Substitutions in a nanobody designed against N(4)-acetylcytidine amidohydrolase

The target was N(4)-acetylcytidine amidohydrolase from Shewanella sp.

Target sequence: MLTKITFFERFEQDILSGAKTITLRDEAESHVFAGQILPVSTFEDDRWFCDIEVIEVVPVLFSELTEQHAAQENMTLPELRRVIQEIYPGLEQLFQIRFCLVQ

Starting nanobody, numbered sequentially along the chain: EVQLVESGGGLVKPGGSLRLSCAASGFTFSEHTDFWFRQAPGKEREFVSAIFKSGWTYYADSVKGRFTISRDNAKNSLYLQMNSLRAEDTAVYYCVTRILDDGIITRYWGQGTLVTVSS

Predicted structure:
Amino acid sequence: MLTKITFFERFEQDILSGAKTITLRDEAESHVFAGQILPVSTFEDDRWFCDIEVIEVVPVLFSELTEQHAAQENMTLPELRRVIQEIYPGLEQLFQIRFCLVQ
Amino acid sequence: EVQLVESGGGLVKPGGSLRLSCAASGFTFSEHTDFWFRQAPGKEREFVSAIFKSGWTYYADSVKGRFTISRDNAKNSLYLQMNSLRAEDTAVYYCVTRILDDGIITRYWGQGTLVTVSS
Repeated sequence: MLTKITFFERFEQDILSGAKTITLRDEAESHVFAGQILPVSTFEDDRWFCDIEVIEVVPVLFSELTEQHAAQENMTLPELRRVIQEIYPGLEQLFQIRFCLVQ
Repeated sequence: EVQLVESGGGLVKPGGSLRLSCAASGFTFSEHTDFWFRQAPGKEREFVSAIFKSGWTYYADSVKGRFTISRDNAKNSLYLQMNSLRAEDTAVYYCVTRILDDGIITRYWGQGTLVTVSS
């Protein structure tokens, strides 16, 4: 099971504001479960900035990403596709992790 | 045993270039996310650049367009090409790898190589 999760620093405020409520990961970083509390750190400097609770994990195909996925990521669908292809070039099988802040 | 050994640091004039190298043993760079960090005297260490398993690269704003991270998988080596060096780039530079194993994320650090940019 994953013991922490990281995000690019540019997404920190989106997460803290509640504008970003999902993340899309490859299989290696998908091993989380509903109810799990995860510490969240910046990818760049590994700086903790919040805890999240996992609500659900569902498989999602890259070719089937929608405007709703993009909205939950706080970006446009073209932006979402571009970011995923930069990080995971050619990857079709993704895993959506939906989460909320632990207050 | 995971080991990282940096080399290529030295004294260089402003505007000059250096290439840093990092040799790895006990792991393979291409299977992980690898980094360069730096620490200037009296300051906290700061992120410089990353290269992902996929080969995608990411840079701190302060070095974008001047520094290039790369990896040679045949030699199991990580590089940082530093161009247009400035006095502010003076720091000890560290090679770092991020290994995810059994749900645990660990960062392994080299000992560092000193870069001094001065006229």

All structures and binding changes described here were predicted by computation, and none was measured.

Trial 1 made the substitution F29L in CDR1 of the binder. In the prediction, the variant looked like neither a better nor a worse binder than the starting design, which was kept. Neither side chain made steady contact with the target. Elsewhere, binder F37 came to rest against target D45, while binder S54, Y58 and L100 lost their contacts with target I87, F43 and L2, respectively, with no clear net effect.

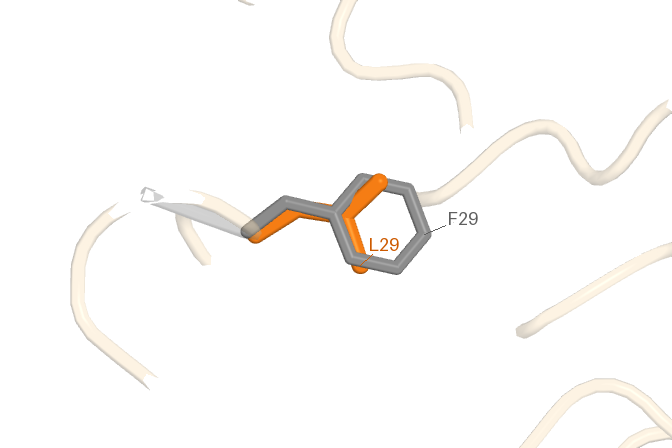
Close-up of F29L, with the old side chain in gray and the new one in orange; target residues, blue in close-ups, are too distant to be drawn here. Only one of the repeated predictions is pictured each time, with dashes for its possible hydrogen bonds; only those that persist from model to model count as bonds in the text.

Trial 2 applied S54I in CDR2, and binding was predicted to be greatly reduced. The serine had formed a hydrogen bond to the backbone of target I87 and lain against P89. With isoleucine, the binder could not be placed reliably on the target. A larger, branched side chain without a hydroxyl probably fitted poorly so near the target backbone.

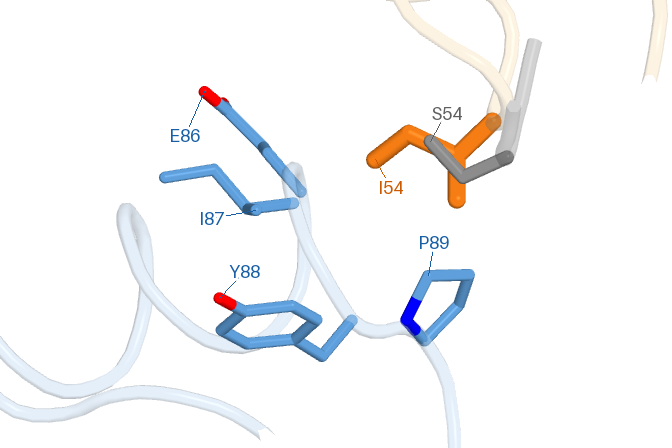
S54I, shown with target E86, I87, Y88 and P89.

Trial 3 tested I104K in CDR3: predicted binding held steady, and the starting design was retained. Isoleucine and lysine each only grazed target T3, which suggested that the added charge had little to interact with.

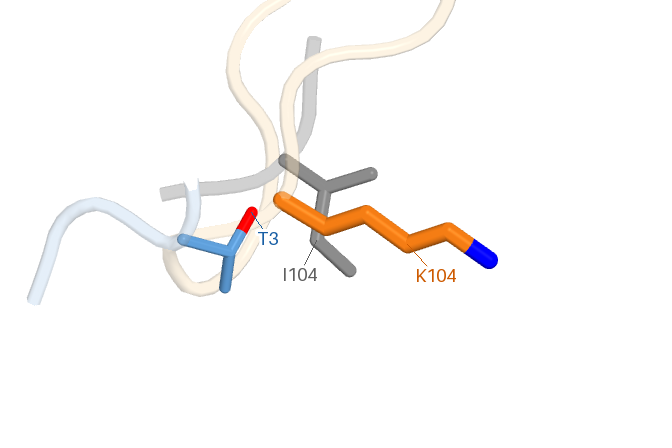
I104K, shown with target T3.

Trial 4 introduced T33I in CDR1. The modelled variant looked like a better binder and became the best design so far. Both residues packed against target F43, but isoleucine replaced the threonine hydroxyl with additional hydrocarbon, plausibly a better match for an aromatic ring. Binder F52 also gained contact with target I87. These changes apparently outweighed the loss of the hydrogen bond from binder S54 to target I87 and of the contact between binder L100 and target L2.

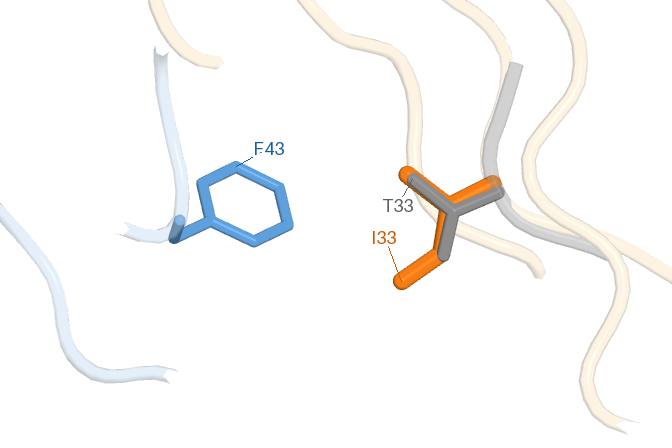
T33I, shown with target F43.

In trial 5, with W56L applied in CDR2, predicted binding was sharply reduced, and the substitution was discarded. The tryptophan had rested against target F8, E86 and I87, whereas the leucine variant had no dependable binding arrangement. Leucine is also hydrophobic, so the result pointed to a need for the breadth and flat shape of the indole ring.

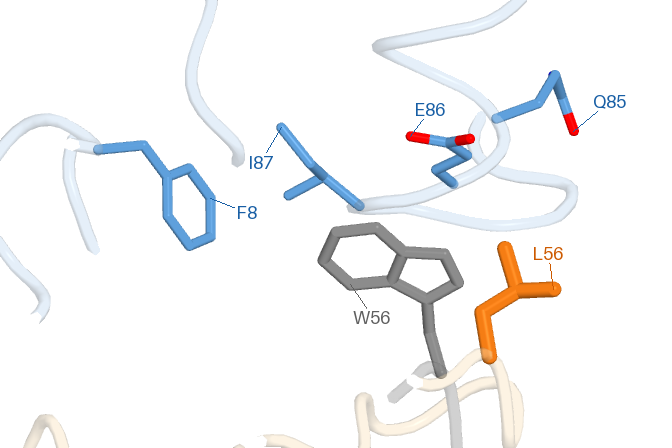
W56L, shown with target F8, Q85, E86 and I87.

Trial 6 returned to F29L, now alongside T33I: predicted binding improved, and this variant became the best design so far. As before, binder residue 29 had no steady contact with the target in either form, so the contacts did not explain the gain. Since the same substitution had been neutral in trial 1, it may have altered the positioning of CDR1 in a way that helped only once I33 was present.

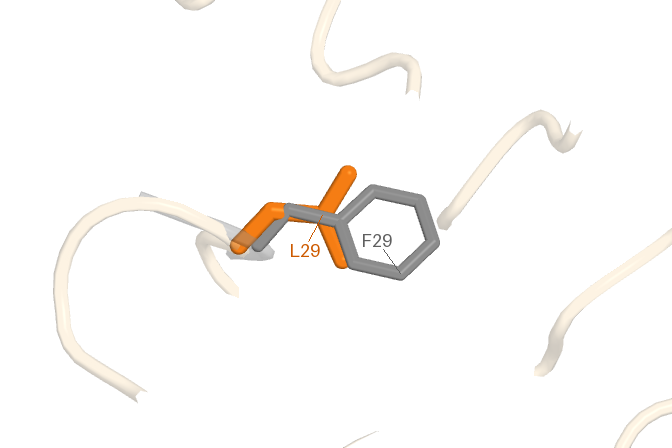
F29L in the design carrying T33I, with no target residue near enough to be drawn.

Trial 7 made Y58R in CDR2. In the prediction, this variant looked like a far worse binder than the best design so far. The tyrosine had packed against target F8, F43 and E44 and formed a hydrogen bond to E44. Arginine might in principle have paired with that glutamate, but no reliable complex emerged. A flexible, charged side chain was probably a poor replacement for a ring beside the target's phenylalanines.

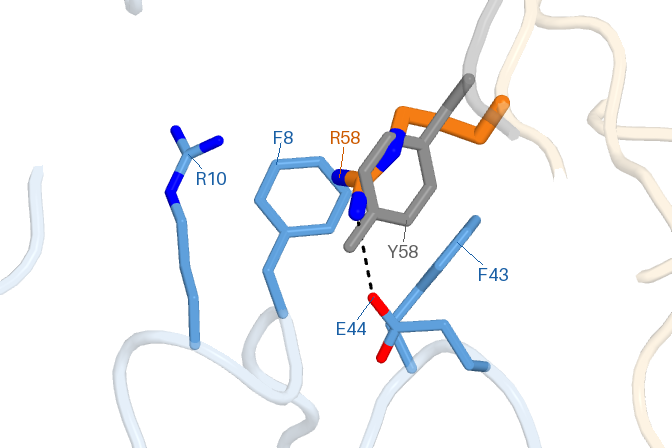
Y58R, shown with target F8, R10, F43 and E44.

With R107K applied in CDR3 in trial 8, binding was predicted to be maintained, and the substitution was not carried forward. The arginine had formed hydrogen bonds to the backbone of target F43 and E44, while lysine made a salt bridge with target D46 instead. One polar interaction seemed to compensate for the other, consistent with this acidic stretch accepting either positive side chain.

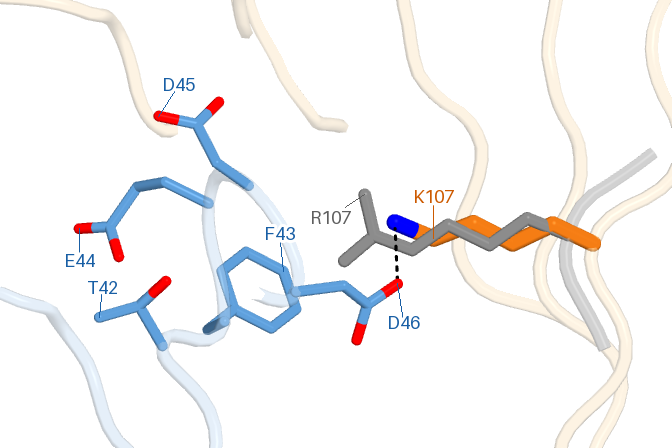
R107K, shown with target T42, F43, E44, D45 and D46.

Trial 9 tested K53R in CDR2: predicted binding deteriorated relative to the best design so far. The lysine had scarcely reached target D26, and arginine formed a salt bridge with it. Elsewhere, however, binder S54 lost the hydrogen bond it had by then formed to the backbone of target E86, binder R98 lost its salt bridge with target E29, and binder L100 left target A28. The new charge pair may have come at the expense of the wider fit.

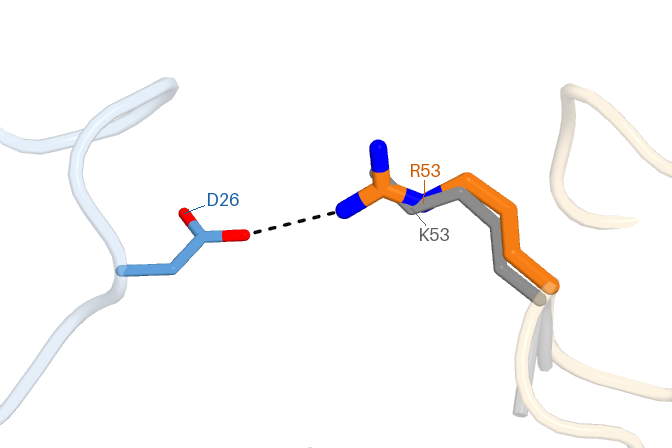
K53R, shown with target D26.

Trial 10 introduced I105W in CDR3. The modelled variant looked like a better binder, and I105W joined T33I and F29L in the best design so far. Isoleucine had packed against target K4, whereas tryptophan reached both K4 and E29, probably because its broad ring could cover the hydrocarbon portions of these charged side chains. Binder R98 meanwhile gave up its salt bridge with target E29 and settled against target F43, suggesting that the bridge was dispensable.

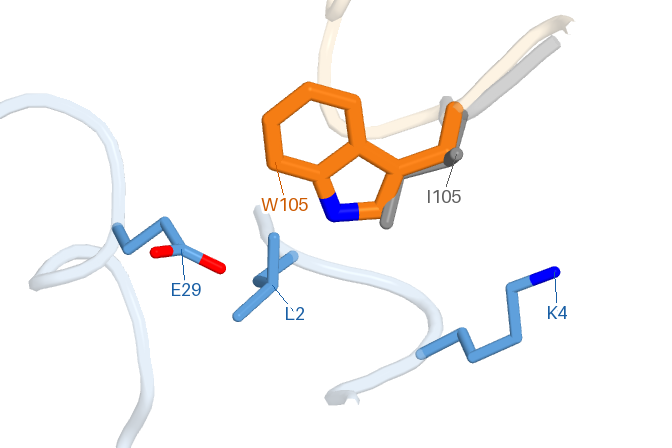
I105W, shown with target L2, K4 and E29.

In trial 11, with F52M applied in CDR2, binding was predicted to be reduced. The phenylalanine had contacted target F8, F43 and I87, and methionine kept F8 and F43 but lost I87. Binder S54 also lost its hydrogen bond to target E86, and binder Y58 its contact with target F43, although binder R107 gained contact with target D46. The rigid ring appeared to fill this hydrophobic patch and support its neighbors better than a flexible chain did.

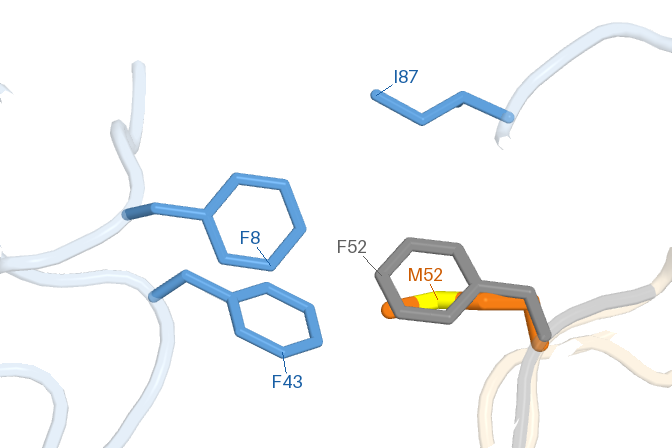
F52M, shown with target F8, F43 and I87.

Trial 12 tested I104L in CDR3: predicted binding deteriorated slightly. Like isoleucine, leucine only brushed target T3. The adjacent binder residue, W105, gained a hydrogen bond to target E29 but no longer lay against target K4. Given that lysine had been tolerated at position 104, the small penalty more likely arose from this shift next door than from a direct contact.

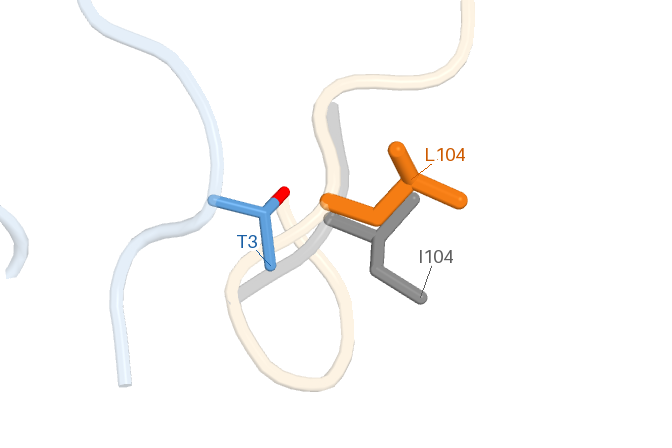
I104L, shown with target T3.

Trial 13 made G103F in CDR3, and in the prediction the variant looked like a worse binder than the best design so far. The glycine backbone had formed hydrogen bonds with target T3. Phenylalanine kept the backbone-to-backbone bond and added packing against target M1 and H31, but the other bond to T3 disappeared. Binder R98 also left target F43, while binder R107 met target D46. The added packing apparently did not repay the disturbance to the loop.

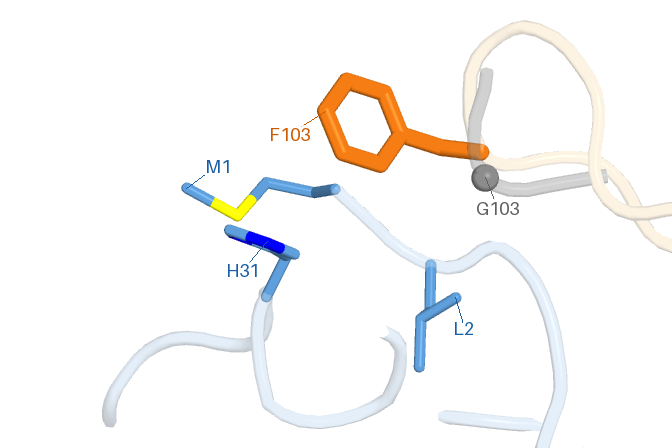
G103F, shown with target M1, L2 and H31.

With W56E applied in CDR2 in trial 14, predicted binding was greatly reduced. The tryptophan that had spanned target F8, E86 and I87 was gone, and the binder's position became uncertain. A negative charge near target E86 may have been unfavorable, but uncharged leucine had also fared very badly, making loss of the large ring the simpler explanation for both.

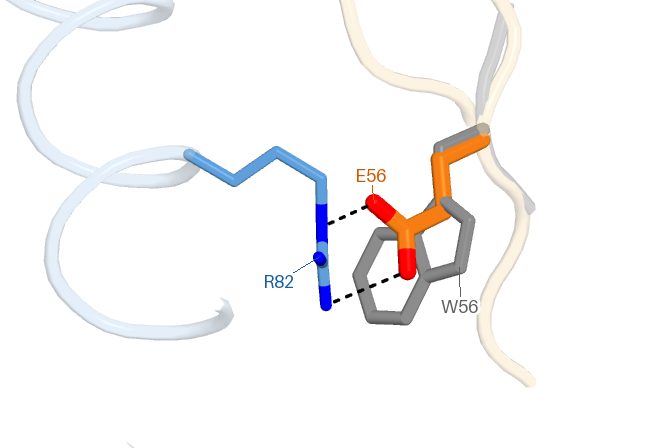
W56E, with the old binder laid onto the new pose and target R82 drawn.

Trial 15 tested G103Y in CDR3: predicted binding deteriorated severely. Tyrosine lay against target M1 and H31, as phenylalanine had, but kept none of the glycine's hydrogen bonds with target T3. Binder R98 left target F43, binder W105 left target K4, and binder R107 lost its bond to the backbone of target E44. A restored salt bridge from R98 to target E29 and contact between R107 and target D46 did not compensate. Both aromatic substitutions thus suggested that bulk here disrupted the close approach of CDR3.

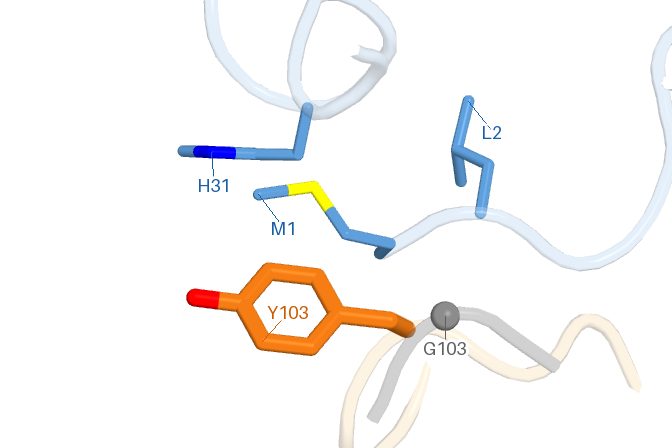
G103Y, shown with target M1, L2 and H31.

Trial 16 introduced F35W in CDR1. The modelled variant looked like a far worse binder than the best design so far. The phenylalanine had packed against target F43, and with tryptophan no trustworthy binding arrangement was found. Because aromatic character was preserved, the likely cause was size, with the larger ring crowding the binder residues already gathered around target F43.

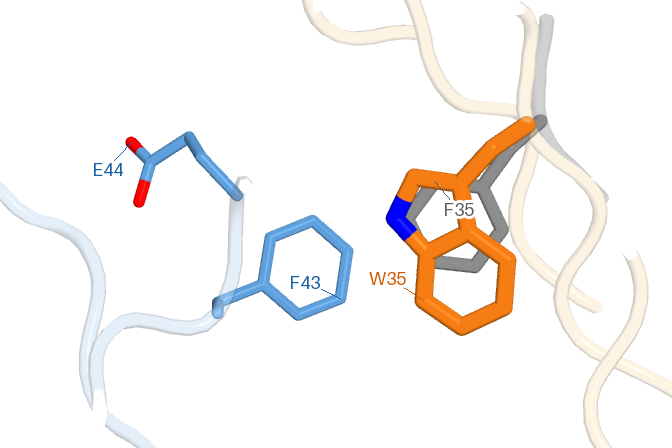
F35W, shown with target F43 and E44.

Trial 17 applied Y58R again, this time to the design carrying I105W, and binding was predicted to be reduced. The tyrosine's packing against target F8, F43 and E44 and its hydrogen bond to E44 were lost, and the arginine sat near the likewise positive target R10. Binder W105 gained a hydrogen bond to target E29 and binder R107 a contact with target D46. The penalty was smaller than in trial 7, but both results fitted a preference for the aromatic ring, with charge repulsion a possible added cost.

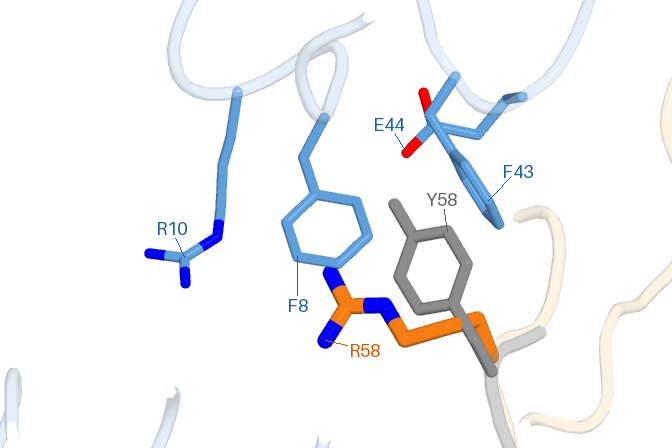
Y58R in the design carrying I105W, shown with target F8, R10, F43 and E44.

Trial 18 tested R107F in CDR3: predicted binding deteriorated sharply. A phenylalanine side chain could not reproduce the arginine's hydrogen bonds to the backbone of target F43 and E44, and the complex could not be modelled with confidence. Together with the tolerance of lysine, this suggested that the position needed a positive, hydrogen-bonding side chain.

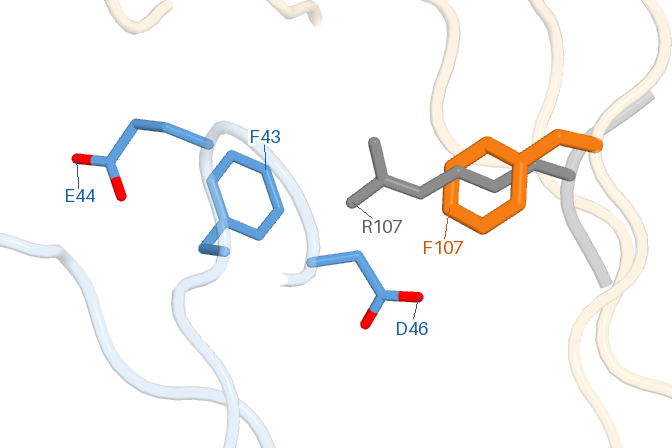
R107F, shown with target F43, E44 and D46.

The best design overall was that of trial 10, carrying F29L, T33I and I105W. It was predicted to bind far better than the starting nanobody, and its interface was modelled with moderate confidence.

Final sequence: EVQLVESGGGLVKPGGSLRLSCAASGFTLSEHIDFWFRQAPGKEREFVSAIFKSGWTYYADSVKGRFTISRDNAKNSLYLQMNSLRAEDTAVYYCVTRILDDGIWTRYWGQGTLVTVSS

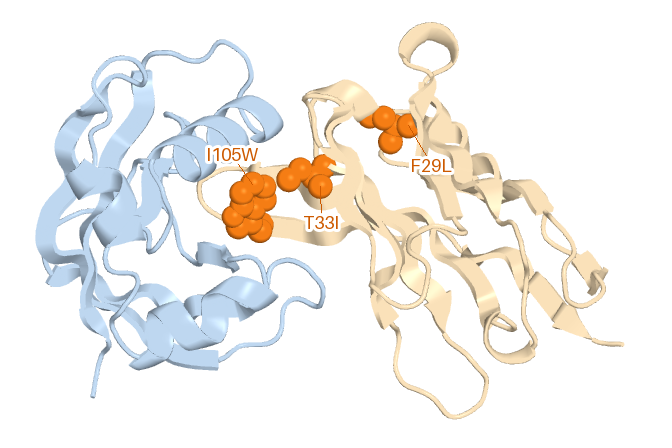
The whole final complex, with the target in pale blue, the binder in pale orange and the side chains changed by F29L, T33I and I105W as orange spheres.

Taken together, the predictions favored a closely fitted hydrophobic surface over target F8, F43 and I87. Binder I33, F35, A50, F52, Y58 and R98 surrounded F43, while binder F52 and W56 covered F8 and I87. Isoleucine was preferred to threonine at position 33, and the best residues tried were phenylalanine at 35 and 52, tryptophan at 56 and tyrosine at 58. Tryptophan at 105 extended the packing across target K4 and E29. Leucine at binder position 29 helped without steady target contact, and only in the presence of I33.

Around this core, the predictions favored a small, hydrogen-bonding serine at binder position 54, glycine at 103 for backbone pairing with target T3, and arginine or lysine at 107 beside the target's acidic E44 to D46 stretch. Binder F47 also contacted that stretch, and binder R98 bonded to target T6, though neither was varied. Position 104 offered no gain. The changes to avoid were removing the rings at 52, 56 or 58, adding bulk at 35, 54 or 103, and placing a nonpolar ring at 107. New contacts at 53 or 103 did not improve predicted binding when established ones were lost along with them.